Engineer: What surface does this minibinder cover? The target is an N-acetyltransferase domain-containing protein from Lachnospiraceae.

Target sequence: MKKINPFDECPVYETQSFIFRLVNEKDAEDLFTVYTDPITLKHENRDGFSGEWKLKSSDELKNAWQTEYKNRQFVRWSIISKDTSSVIGTIEIAPLPWGKWFFGTETPVGILRLDLLSSFEKQVFFSEIIYMMATELAYDFEVTKIIMKAPSNQPERVNALILNQFYPDTNKEFLYDDYYIRINTTV

Starting binder: MSDEEEKKLFRAFAALGMKLQKKRGIEPNGDHAFILQKYFKQVLETGDVEKSVEELVEEIESQ

Predicted complex (target, then binder):
């Protein structure tokens, strides 16, 4: 079976607690709740995108995130809770076209983002999601080096990263504070 | 220029940018990485480090 390029057809993922599918304009109300949660905003993984983002309408979601997917800039999924059927966060991968300047390699690198409604910011949920991102998602995007931010004031995310074989970027290869790196040995 | 020399130049450029950001009360963070890349491309194309550092920090300030 031919492997489908994830920028041509966005994969759907499923874990024990969650379903992950491309962000959709119908998610706008739930995503507004996530991204106005004051605790989540302190932890928001806003790497590489400047300024305040706010989902004010389905047109803004469609124009911002779905257009960036069509342009192969990044892919963002809504995280759907199986228990409530509501969207409670997002995950994202953004390829690093400039990875050589940070890491000195032409090896494919991906910046991962994971944002959760504060009621879901628990180590068990972080670990469940990060495991899928580091294995299934990274394989589908053919990235062997992946990075994610976890501020030191969010120990449940930090612990989940370490449990999933990420290590801190102590030499500041990415230059910024609080980044963790995983290198996959399978291609 | 070799890849190692280019990486060294990039890190020196980033250090100048971060120093100016901190002087202006702006903490460097990963949100700035794409803007940093943009202005480092300008350094490579024009050779004007001082102008590019100033423009980098001005764009970060406007965020």
């Amino acid at each position: 079976m031919k492997k489908i390029n994830p920028f041509d057809e966005c994969p759907v993922y499923e874990t024990q607690s969650f379903i992950f599918r491309l962000v959709n304009e119908k998610d706008a109300e739930d995503l507004f709740t996530v991204y106005t949660d004051p605790i989540t905003l302190k932890h928001e993984n806003r790497d590489g995108f400047s300024g305040e983002w706010k989902l004010k309408s389905s047109d803004e979601l469609k124009n911002a995130w779905q257009t960036e997917y069509k342009n192969r800039q990044f892919v963002r999924w809504s995280i759907i809770s199986k228990d409530t059927s509501s969207v409670i966060g997002t995950i994202e991968i953004a390829p690093l076209p400039w990875g050589k300047w940070f890491f000195g390699t032409e090896t494919p690198v991906g910046i991962l983002r994971l944002d959760l409604l504060s009621s879901f910011e628990k180590q068990v949920f972080f670990s469940e999601i990060i495991y899928m991102m580091a294995t299934e998602l990274a394989y589908d995007f053919e990235v062997t080096k992946i990075i994610m931010k976890a501020p030191s004031n969010q120990p449940e995310r930090v612990n989940a990263l370490i449990l999933n074989q990420f290590y801190p970027d102590t030499n500041k290869e990415f230059l910024y504070d609080d980044y963790y790196i995983r290198i996959n040995t399978t291609v | 220029m070799s890849d190692e020399e280019e990486k060294k130049l990039f890190r020196a450029f980033a250090a100048l940018g971060m120093k100016l950001q901190k002087k202006r009360g702006i903490e460097p963070n990963g949100d700035h990485a794409f803007i940093l890349q943009k202005y480092f491309k300008q350094v490579l194309e024009t050779g004007d480090v001082e102008k590019s550092v100033e423009e980098l920090v001005e764009e970060i300030e406007s965020q």

Analyst: It covers an aromatic patch, with the target's W101 and F102 on a helix and F174, L175 and Y176 on a loop. Two binder helices and their connecting loop lie against it. Every structure and outcome here is computed, not measured.

Engineer: What happens with the binder changes K7W, in helix 1, and P28I, in the loop?

Analyst: The mutant ranks far lower, with no reliable pose. K7 only grazed target K100 through G104, and P28 rested on target Y176. Added bulk may crowd either spot.

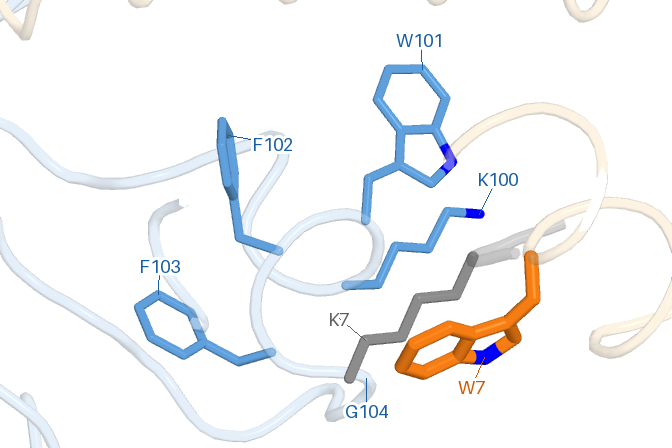
K7W overlaid on the earlier pose near target K100 through G104, with the old side chain gray, the new orange and target residues blue. Dashes in these pictures mark polar contacts in a single prediction; the text goes by what most predictions agree on, which may be fewer bonds.

Engineer: And F34T, in helix 2?

Analyst: By the model, it is much less likely to bind, and its placement is uncertain. F34 hardly touched target I111, so the contacts explain little. Threonine may weaken the helix or leave a hydrophobic gap.

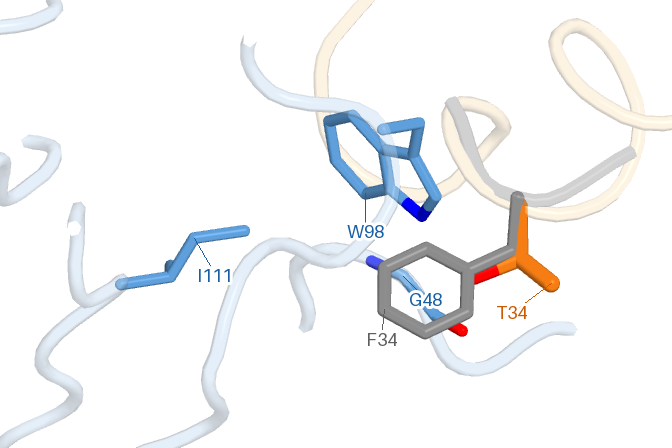
F34T overlaid on the earlier pose near target G48, W98 and I111.

Engineer: How about K7R with G30S, at the start of helix 2?

Analyst: It ranks about level. R7 packs on target W101 and G104 and hydrogen-bonds to the F102 backbone, while S30 bonds to target R113 and Y179. Binder E6 and L44 stop packing on target W101, perhaps offsetting those gains. The starting design remains the current lead.

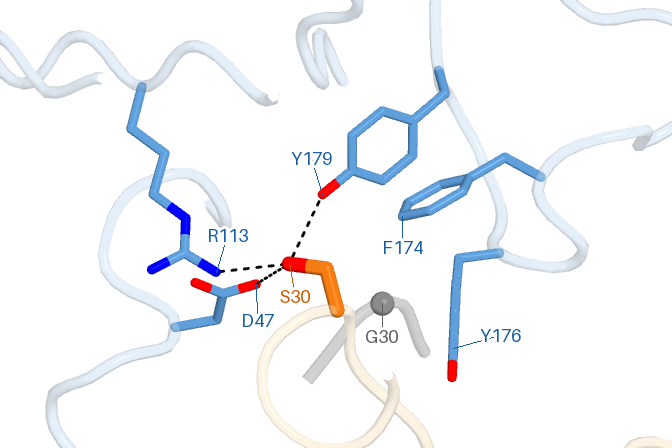
G30S beside target R113, F174 and Y179.

Engineer: What about G30P?

Analyst: That ranks lower. Proline packs on target F174, Y176 and Y179, which glycine only brushed, but binder L44 leaves target W101. The rigid ring may shift how helix 2 sits.

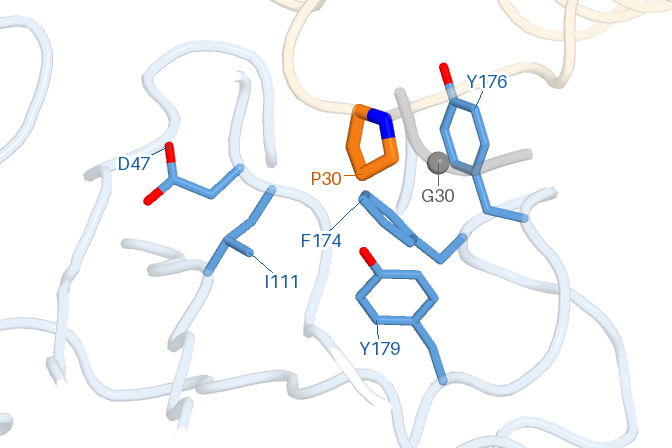
G30P beside target F174, Y176 and Y179.

Engineer: Suppose we combine F10E in helix 1 with F40L in helix 2?

Analyst: The ranking falls steeply, and no dependable pose emerges. Both phenylalanines lay against target W101, and F10 also met target F102 and L175. A charge among those hydrophobic groups is probably costly, though F40L may contribute.

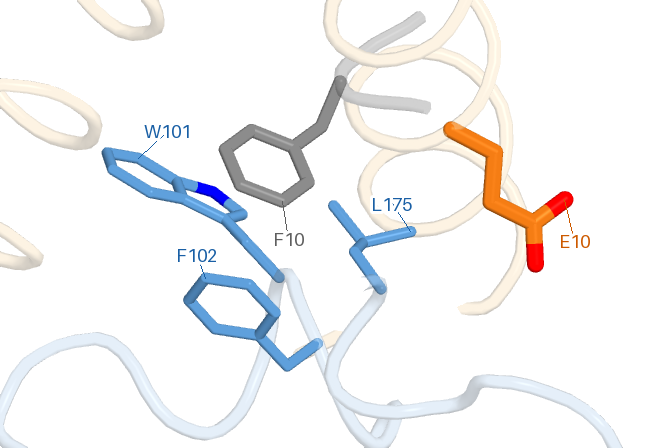
F10E overlaid on the earlier pose near target W101, F102 and L175.

Engineer: How does K7T with L36H, in helix 2, fare?

Analyst: It is less likely to bind, by the model. T7 gains a hydrogen bond to the target's K100 backbone. H36 bonds to target Y176, whereas leucine packed on target F102, and binder L44 loses target W101. The new bonds may not repay the lost hydrophobic cover.

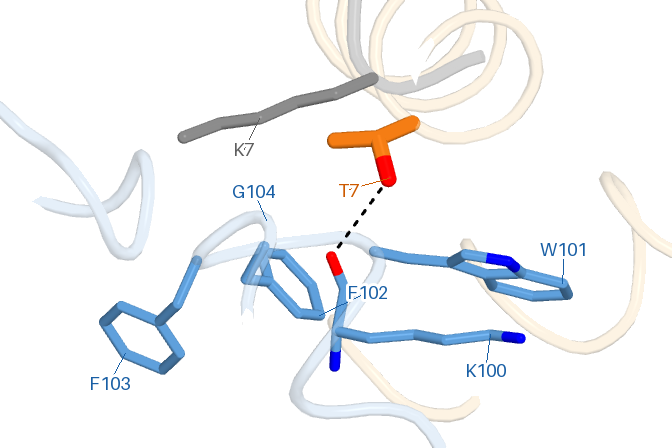
K7T beside target K100 and W101.

Engineer: And P28A?

Analyst: This mutant ranks higher and becomes the current lead. Alanine keeps the packing on target Y176, and the backbone of binder G30 gains a hydrogen bond to target D47. A small residue without proline's constraint may let the loop settle.

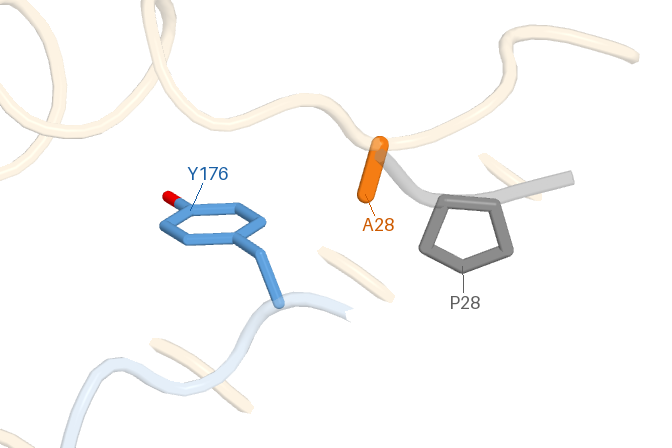
P28A beside target Y176.

Engineer: From there, what do K7R and F10Y do?

Analyst: Together they rank lower. R7 bonds to the target's F102 backbone and Y10 keeps the packing on target W101 and F102, but binder L36 and Q37 lose touch with F102. Tyrosine's hydroxyl may disturb the cluster, although this pair cannot isolate it.

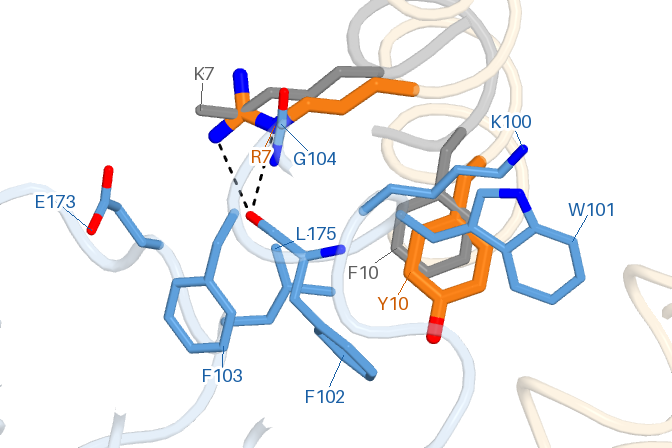
K7R and F10Y beside target W101 and F102.

Engineer: What does F40M give?

Analyst: A far lower rank, without a trustworthy pose. F40 packed on target W101, and flexible methionine probably cannot replace its flat aromatic face.

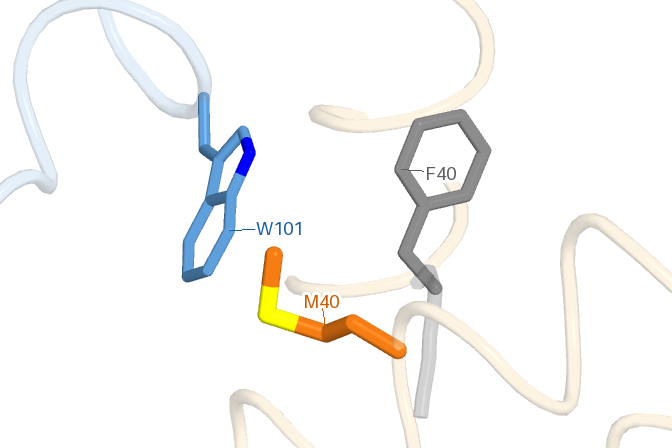
F40M overlaid on the earlier pose near target W101.

Engineer: Take K7H with K41E, in helix 2.

Analyst: The model finds it more likely to bind, so both changes enter the current lead. Where the lysines made glancing contact, H7 hydrogen-bonds to the target's W101 backbone and packs on F103 and G104, while E41 packs on W101. Binder A33 and F34 also gain target W98. The patch seems better enclosed, but the credit cannot be divided.

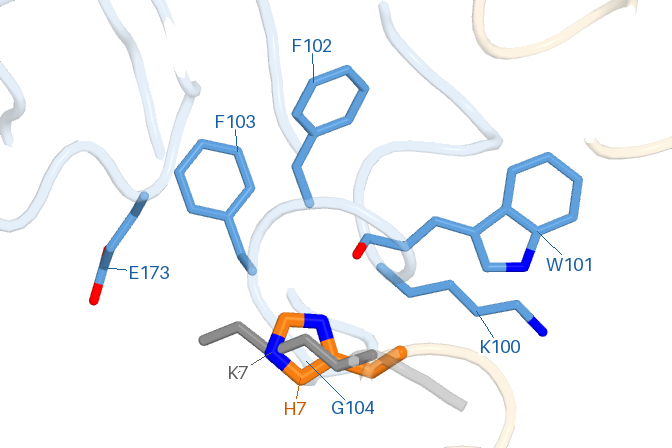
K7H beside target W101, F103 and G104.

Engineer: What about L16K in helix 1 and N29R in the loop?

Analyst: The pair ranks higher and is carried forward. Position 16 has no stable target contact either way, and R29 only skims target D47, which asparagine packed against. The contacts don't explain the gain, though a positive charge near D47 might help.

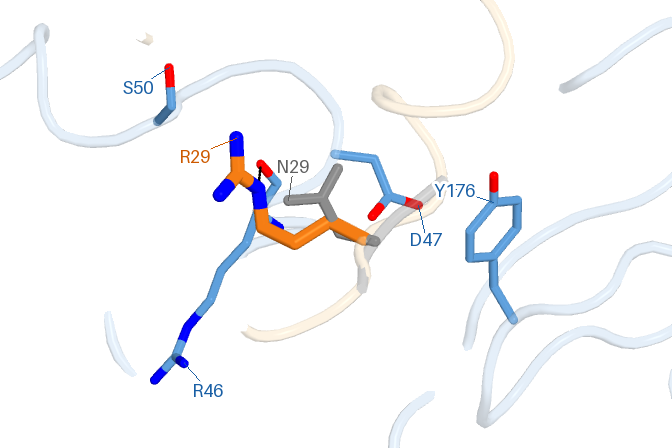
N29R near target D47 and Y176.

Engineer: And Q37N, in helix 2?

Analyst: It ranks below the current lead. Asparagine still touches target W98 and W101, but binder A33 loses W98. The shorter side chain may fit less snugly, despite a new salt bridge between binder E6 and target K100.

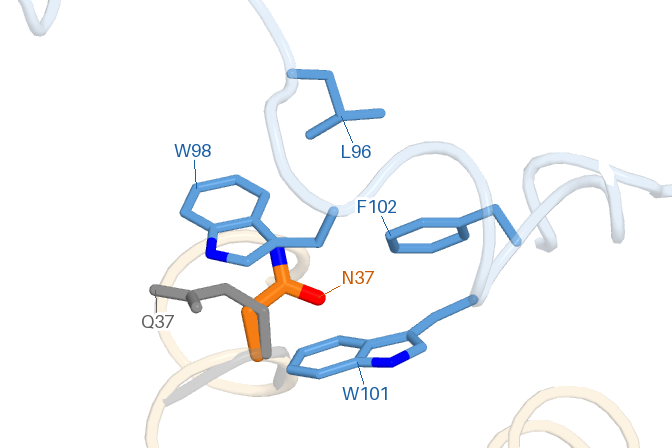
Q37N beside target W98 and W101.

Engineer: How do A33M and F40L do together in helix 2?

Analyst: They make binding much less likely, by the model. L40 still meets target W101. M33 reaches target I111 but loses alanine's packing and backbone hydrogen bond with target Y176, while binder F34 loses I111 and L36 loses target F102. Methionine may wedge the helix away, and the missing ring at 40 may also matter.

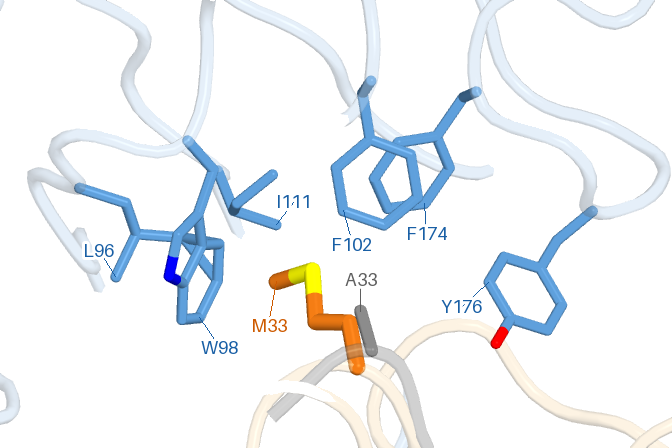
A33M among target W98, F102, I111 and Y176.

Engineer: And A33I with L36F?

Analyst: That mutant ranks far lower. I33 likewise gains target I111 and gives up Y176, and F36 lacks leucine's packing on target F102. Position 33 seems to have little spare room, though it never changes alone.

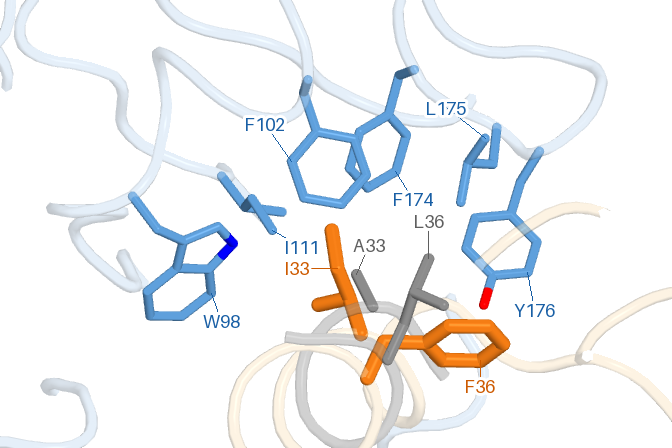
A33I and L36F near target F102, I111 and Y176.

Engineer: What comes of F10N with R29A?

Analyst: A much lower rank, and no convincing pose. A polar amide replaces the ring against target W101 and F102, which is the likelier cause, since R29 only skimmed target D47 and Y176.

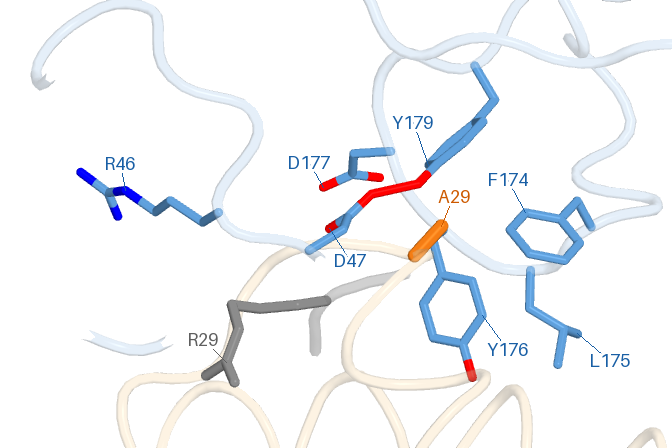
R29A overlaid on the earlier pose near target D47 and Y176.

Engineer: How about E6D in helix 1 with E27S in the loop?

Analyst: By the model, binding is far less likely. E6 hydrogen-bonded to target W101, and the shorter aspartate scarcely reaches it. Position 27 has no lasting target contact before or after, so lost reach is plausible, but a loop effect remains possible.

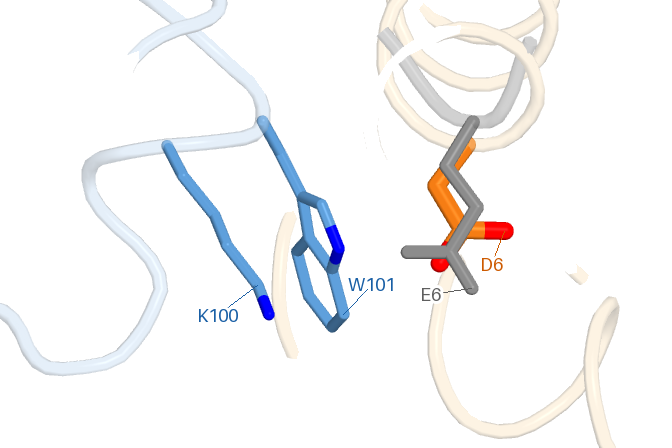
E6D beside target K100 and W101.

Engineer: What do D31Q and F40W do in helix 2?

Analyst: They rank lower. Q31 drops aspartate's contact with target D47, while W40 still packs on target W101. The pose survives, perhaps because position 40 stays aromatic, and either change could explain the decline.

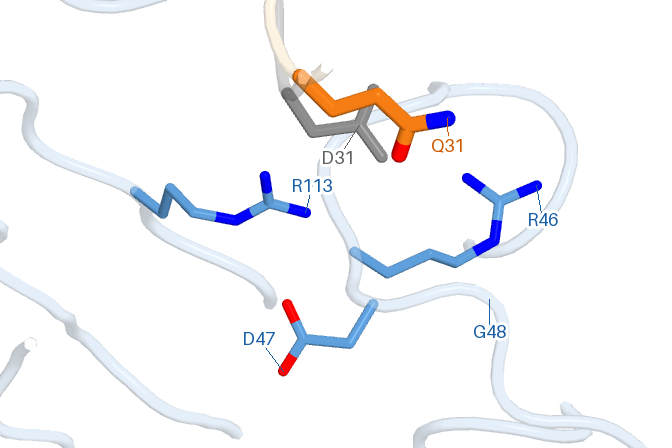
D31Q near target R46 and D47.

Engineer: And F10E with Q37G?

Analyst: It ranks far lower, with no settled pose. Glutamate replaces the ring on target W101 and F102, while glycine removes the side chain on target W98 and W101 and may loosen helix 2.

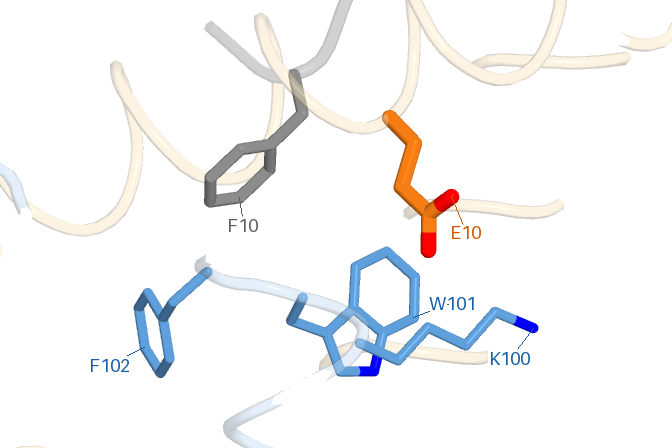
F10E overlaid on the earlier pose near target W101 and F102.

Engineer: Which design comes out best overall?

Analyst: The one carrying K7H, L16K, P28A, N29R and K41E. It ranks far higher than the start, with a confidently predicted interface.

Final binder: MSDEEEHKLFRAFAAKGMKLQKKRGIEARGDHAFILQKYFEQVLETGDVEKSVEELVEEIESQ

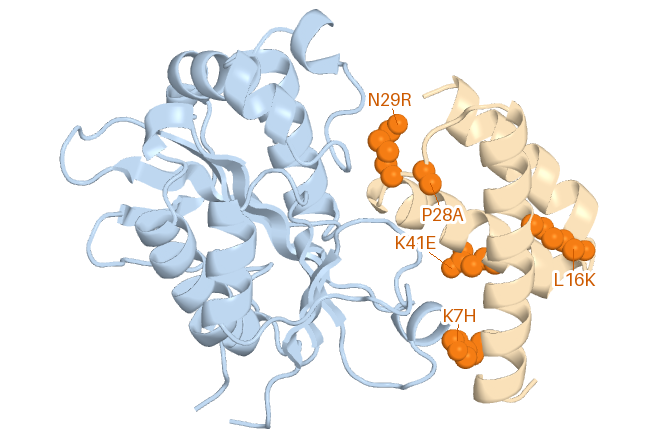
The final complex, with the target pale blue, the binder pale orange and side chains that differ from the start as orange spheres.

Engineer: So what does this target want from a binder?

Analyst: The predictions favor hydrophobic cover for its aromatic patch: binder F10 and F40 on target W101, F10 and L36 on target F102, and F34 by target W98 and I111. Near target Y176, they favor small alanines at binder 28 and 33, with glycine or possibly serine at 30. At the rim they favor the reach of binder E6 and Q37, and H7 paired with E41. K16 and R29 help as a pair, for unclear reasons.

They disfavor proline at binder 28 or 30, threonine at 34, methionine at 40 and asparagine at 37. Paired changes also warn against polar groups at 10, leucine at 40, bulk at 33, replacing L36 and shortening E6. Extra hydrogen bonds do not seem worth any loss of packing on target W101 and F102.